Substitutions in a minibinder against nitrogen regulation protein C

The target was nitrogen regulation protein C from Alcaligenaceae, possibly a single domain of it. The site was a mostly helical surface with hydrophobic, polar and charged side chains, and the binder was a 65-residue design that met it with two helices. All structures and binding changes here were computed, and none was checked by measurement.

Target sequence: MKTNSFNKKQATEKHVKANKADEENKLTNKNRPFTMDLMTNREREIFLLIKKGLTSKECAIALDLSVRTVEVHRTNLIQKYNVKNIVELVFRINQEERIKNKHP

Starting binder: MSEEDEEVLEEFRLMLRLMISEFIEHMRELRERGEDSPEDEEEYIRYFMALFGKFVKSYLRILAN

Predicted complex (target, then binder):
Amino acid sequence: MKTNSFNKKQATEKHVKANKADEENKLTNKNRPFTMDLMTNREREIFLLIKKGLTSKECAIALDLSVRTVEVHRTNLIQKYNVKNIVELVFRINQEERIKNKHP
Amino acid sequence: MSEEDEEVLEEFRLMLRLMISEFIEHMRELRERGEDSPEDEEEYIRYFMALFGKFVKSYLRILAN
Repeated sequence: MKTNSFNKKQATEKHVKANKADEENKLTNKNRPFTMDLMTNREREIFLLIKKGLTSKECAIALDLSVRTVEVHRTNLIQKYNVKNIVELVFRINQEERIKNKHP
Repeated sequence: MSEEDEEVLEEFRLMLRLMISEFIEHMRELRERGEDSPEDEEEYIRYFMALFGKFVKSYLRILAN
């Protein structure tokens, strides 16, 4: 079944990546909060445009970058925060900002 | 409607736009890789609908306070 092969492949890839990342991150750390402090300057510029609803192509035009470069930064953001996609990242950052506003 | 509710609604609108854009782009990617069998597409659609439902429920909860 193609579906079974797809699920098996995804689980295997996650397991391998998790092992390597876990070993390196265990020495440095905690659950990092969903804040923009972890972003590089370029990642932050792209992220803020994504929050405003811009596509990768629109981000590339606004920042004078190639679309490929924007997508690399998006992938780096996804990996940095250990989220499944950029939609989840935006959602979690927005939630964290709401918490900060209630506890100034 | 309060200013806080207006901010939540605008955030919700932007999240929906982002989700639709990401869905369309992923479907294009599947086609480009030749991984667009009916079974592959159905699996992604189920994942996307589950994700969409979770976000909608979260925003409705925020608006209800």

Each variant was compared with the reference, meaning the best design up to that point. Substitutions always refer to the binder.

H26D replaced a first-helix histidine that had no steady contact with the target. The target was predicted to be bound about as well as by the reference. The pose shifted, with binder D26 and E22 forming salt bridges to target K8, and binder E25 leaving the like-charged target E71. These favorable-looking changes brought no net gain, and H26 stayed.

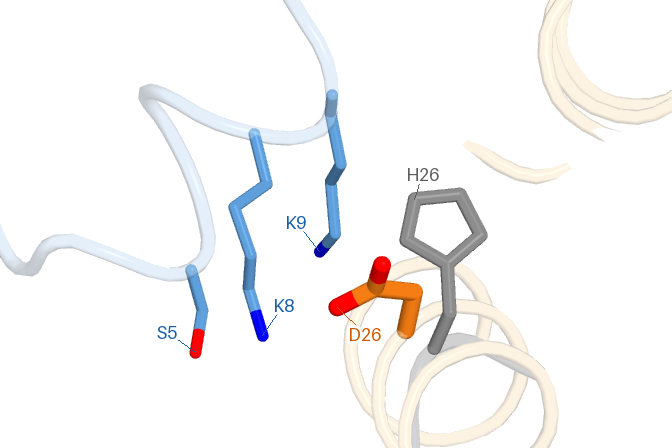
H26D near target S5, K8 and K9, with the old side chain in gray, the new one in orange and target residues in blue. These views use one predicted model apiece and draw its polar contacts as dashes; the text goes by what most predictions agree on, which may be fewer bonds.

E39D shortened a second-helix glutamate that also lacked a steady contact. This variant was predicted to lose affinity and was dropped. D39 stayed clear of the target, while binder E22 lost its contact with target V87. Aspartate's weaker helix propensity may have mattered, but the contacts gave no clear explanation.

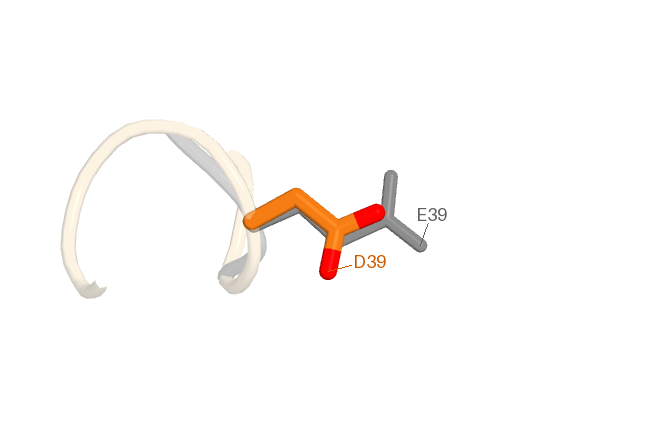
E39D, with the old binder laid onto the new pose and no target residue close enough to draw.

E11Y changed a first-helix glutamate that lay against target N94 and hydrogen-bonded to it. The computed verdict was a large loss, and E11 stayed. The binder could no longer be placed reliably. A bulky, uncharged ring was probably a poor substitute for the carboxylate at this polar spot.

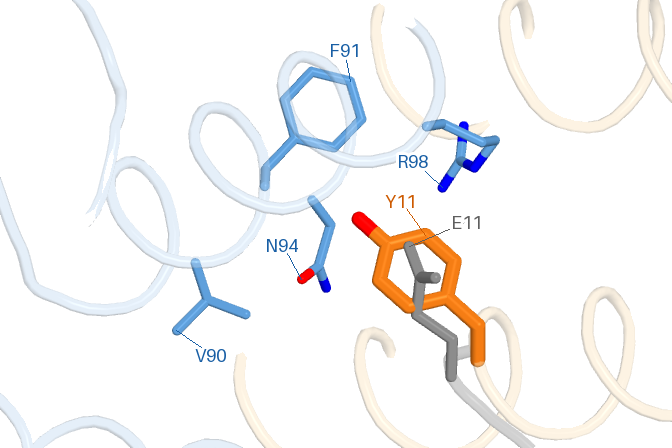
E11Y with target V90, F91, N94 and R98.

V8N and E22A came together in the first helix. V8 had no steady contact, whereas E22 formed a salt bridge with target R74 and rested on target I86 and V87. The binder was predicted to bind far less tightly, and neither substitution was kept. No dependable pose emerged. Alanine can supply neither glutamate's charge nor its reach, which made E22A the likelier cause, though it was not tested alone.

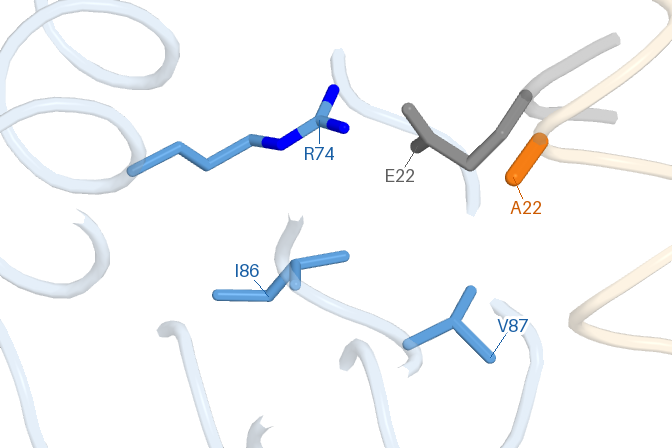
E22A with target R74, I86 and V87.

E11K reversed the charge beside target N94, while E43D shortened a second-helix residue with no steady contact. Predicted affinity was severely compromised, so the pair was discarded. The model again could not settle on a placement. As with tyrosine, losing the acid at position 11 was a plausible reason, though E43D may have contributed.

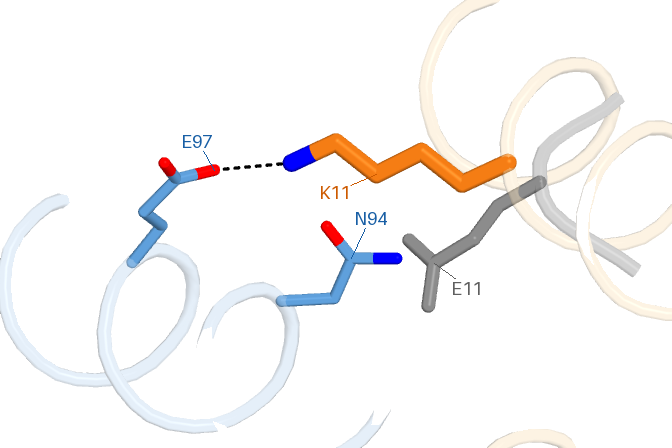
E11K with target N94 and E97.

A50E added a charge at a second-helix position that did not engage the target. In the prediction, it was probably indistinguishable from the reference, and A50 stayed. E50 found no partner either, which may explain the tolerance. Elsewhere, binder R17 gained a hydrogen bond to the backbone of target G53.

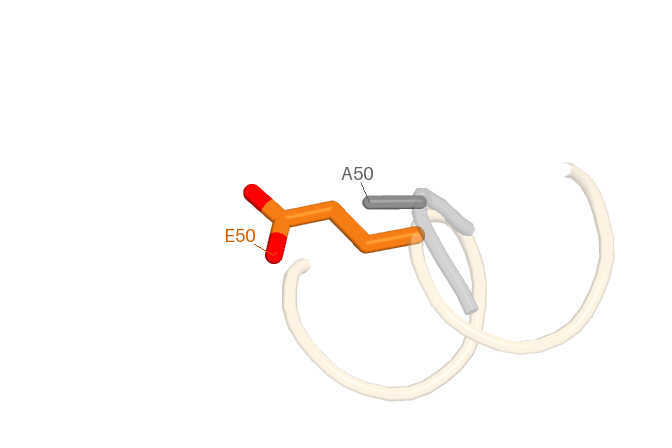
A50E, with no target residue close enough to draw.

R17Q and S58G changed one residue in each helix. R17 had only grazed target G53, while S58 sat against target F91. The target was predicted to be bound worse than by the reference, and both were dropped. Neither new residue held a contact. Glycine removed the side chain facing F91 and may have loosened the helix, but its effect could not be separated from that of R17Q.

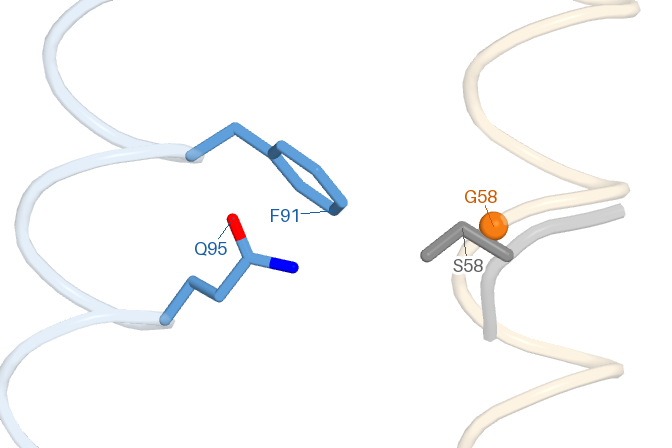
S58G with target F91 and Q95.

M15F was paired with S37Q. M15, in the first helix, lay across target V90 and F91, and S37 was a loop residue without a steady contact. The variant was predicted to lose a great deal of affinity and was not kept. Its position on the target became uncertain. A rigid ring may not have fitted where flexible methionine did, although the loop substitution could not be ruled out.

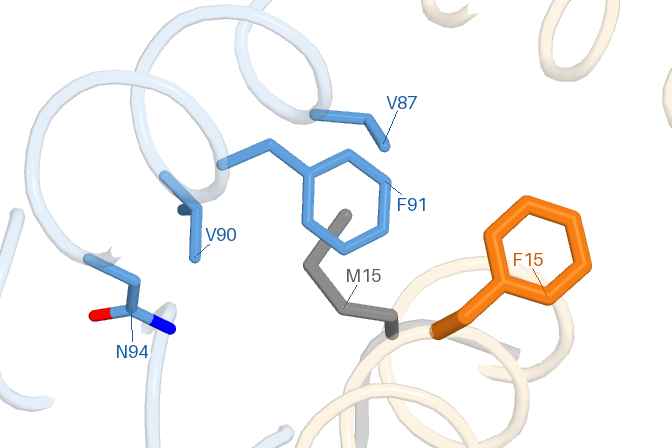
M15F with target V87, V90, F91 and N94.

I62L altered a second-helix residue that leaned on target R98. The computed verdict was neutral, and I62 stayed. Leucine made the same contact, suggesting that either aliphatic shape could lie along the arginine.

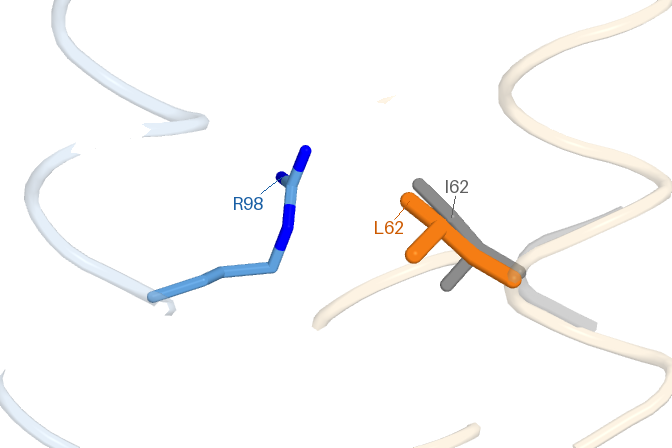
I62L with target R98.

L14D replaced a first-helix leucine that rested against target K52. This binder was predicted to bind more tightly and became the reference. D14 kept the K52 contact, and binder R17 settled against target G53. An acid plausibly suited the lysine's positive charge better than leucine had, although no salt bridge appeared.

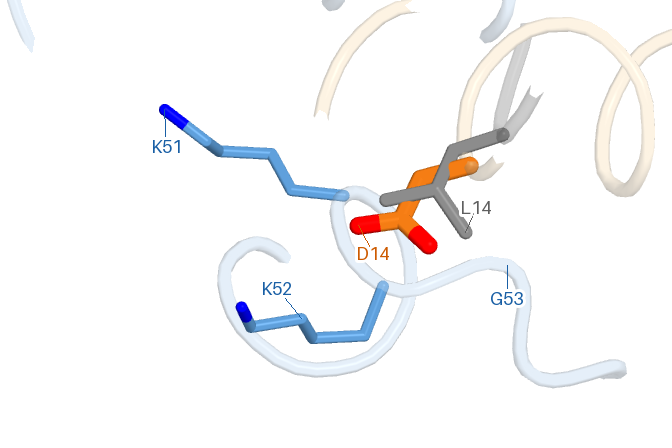
L14D with target K51, K52 and G53.

R17K and E25R were then made on the L14D design. R17 touched target G53. E25 had no steady contact here, though it had been near target E71 in the starting design. Predicted affinity improved, and both were carried forward. K17 kept the G53 contact, while R25 formed a salt bridge with target E71 despite lying near the positive target R74. The new charge pair was the likelier source of the gain, but neither substitution was isolated.

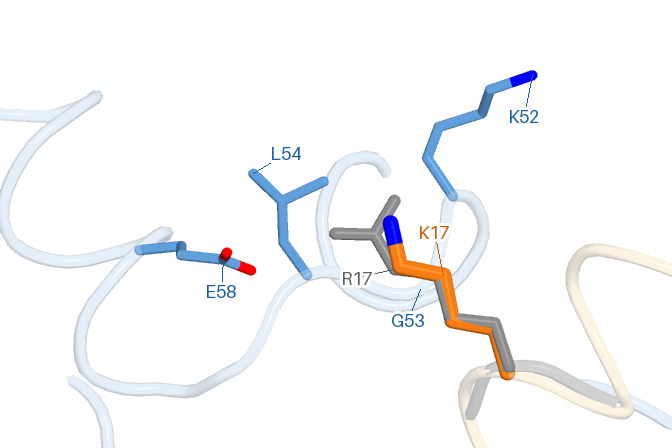
R17K with target K52, G53, L54 and E58.

K17L and Y59L put a leucine in each helix. K17 had contacted target G53, and Y59 had brushed target F91, N94 and R98. The modelled binding was probably far looser than the reference's, so both were dropped. Neither leucine held a contact, and binder F55 lost target V87. Shorter, nonpolar side chains may have been unable to reach these partly polar surfaces.

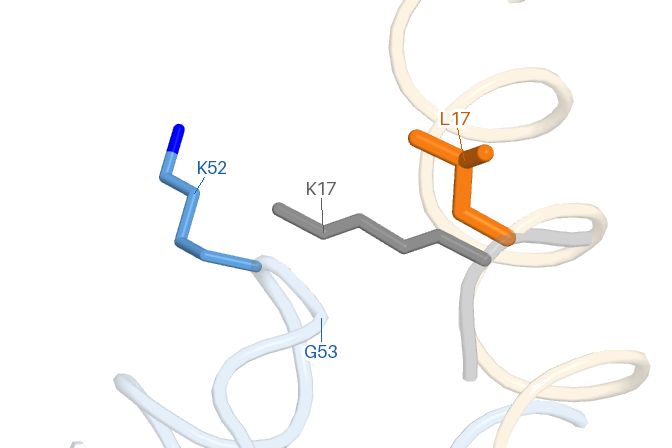
K17L with target K52 and G53.

H26D returned alongside S58Y. H26 still had no steady partner, and S58 still touched target F91. The target was predicted to be bound about as well as by the reference, which stayed unchanged. Y58 met target F91 and Q95 and hydrogen-bonded to target R98, while D26 found no partner this time. The contacts did not explain why the added packing brought no gain.

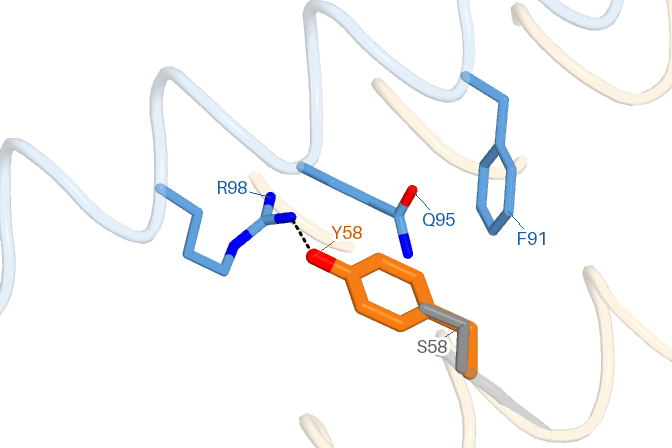
S58Y with target F91, Q95 and R98, with the old binder laid onto the new pose.

E11L and E22D changed two interface glutamates. In this reference, E11 had a salt bridge to target R98 as well as its hydrogen bond to target N94, and E22 still met target R74, I86 and V87. The variant was predicted to lose much of its affinity and was discarded. L11 made no steady contact, D22 kept the R74 bridge and V87 but lost I86, and binder F55 lost target V87. This fitted a need for the acid at 11 and perhaps for glutamate's length at 22, without separating the two.

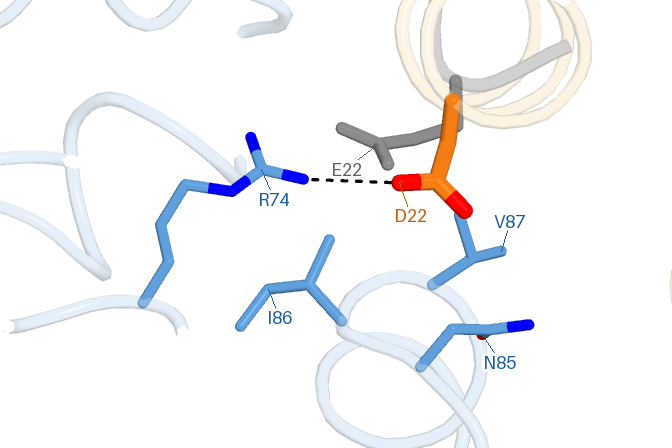
E22D with target R74, N85, I86 and V87.

Y47N was combined with I62L in the second helix. Y47 lay against target K84 and hydrogen-bonded to target N85 and E88, while I62 touched target R98. The computed verdict was a loss, and neither was kept. N47 lost the tyrosine's contacts, whereas L62 retained R98. Since I62L alone had been neutral in the starting design, the shorter reach of N47 was the likely cause.

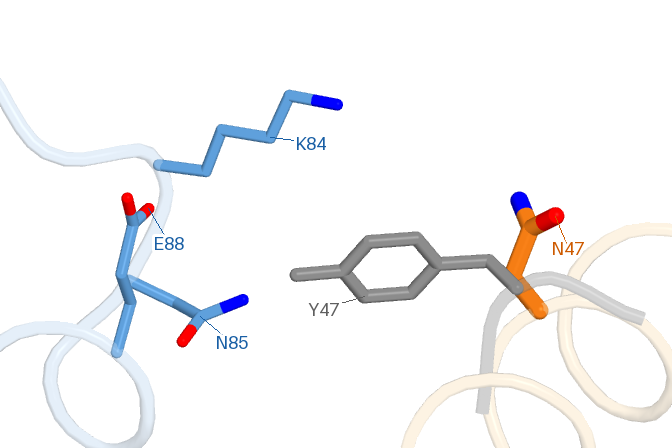
Y47N with target K84, N85 and E88.

F55I was combined with S58Y, also in the second helix. F55 touched target V87 and F91, and S58 touched target F91. This binder was predicted to bind more tightly and became the reference. I55 kept only F91, and Y58 met target F91 and Q95. Binder K54 also reached F91, and binder Y59 gained a hydrogen bond to target N94. S58Y had brought no gain alongside H26D, so the smaller I55 may have let its neighbors settle around F91, but F55I was never tested alone.

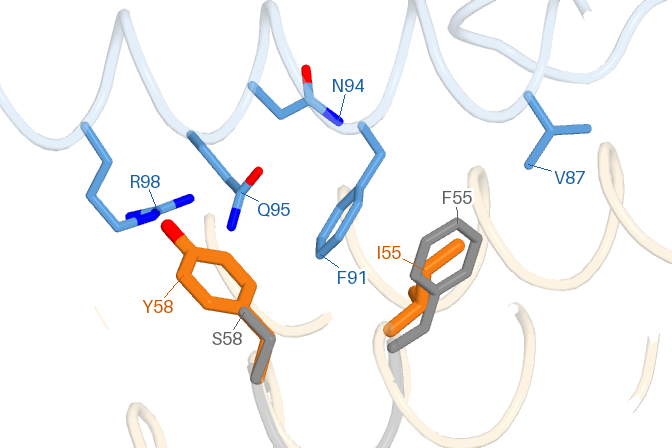
F55I and S58Y with target V87, F91, N94, Q95 and R98.

The best design overall carried L14D, R17K, E25R, F55I and S58Y. It had a confidently modelled interface and was predicted to bind far better than the starting design.

Final binder: MSEEDEEVLEEFRDMLKLMISEFIRHMRELRERGEDSPEDEEEYIRYFMALFGKIVKYYLRILAN

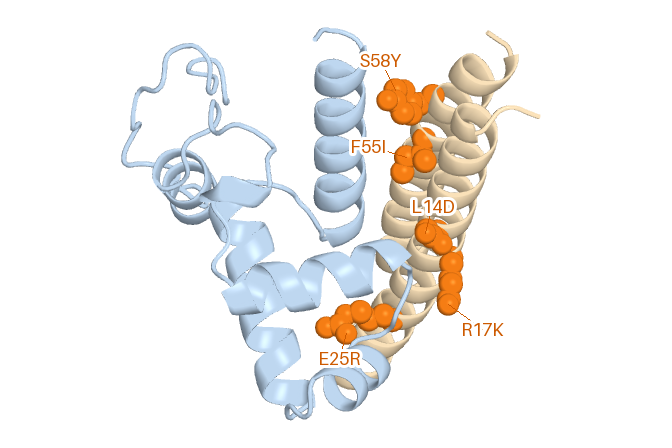
The final complex, with the target in pale blue, the binder in pale orange and side chains that differ from the start as orange spheres.

The predictions favored a hydrophobic center over target I50, V87, V90 and F91, supplied by binder M15, L18, M19, L51 and I55, with tyrosines at 58 and 59 around F91. At the rim they favored complementary charges: binder E11 by target N94 and R98, D14 by target K52, E22 by target R74, and R25 by target E71. They also favored a long, basic side chain at binder 17 against target G53, tyrosine at 47 reaching target K84 and N85, and either isoleucine or leucine at 62.

The clearest thing to avoid was replacing binder E11, since every variant that did so was predicted to be far worse. Shortening binder E22 or Y47, placing phenylalanine at 15 or glycine at 58, and putting leucines at 17 and 59 also looked unfavorable, though that evidence came from paired substitutions. Even E39D, away from the interface, carried a predicted cost.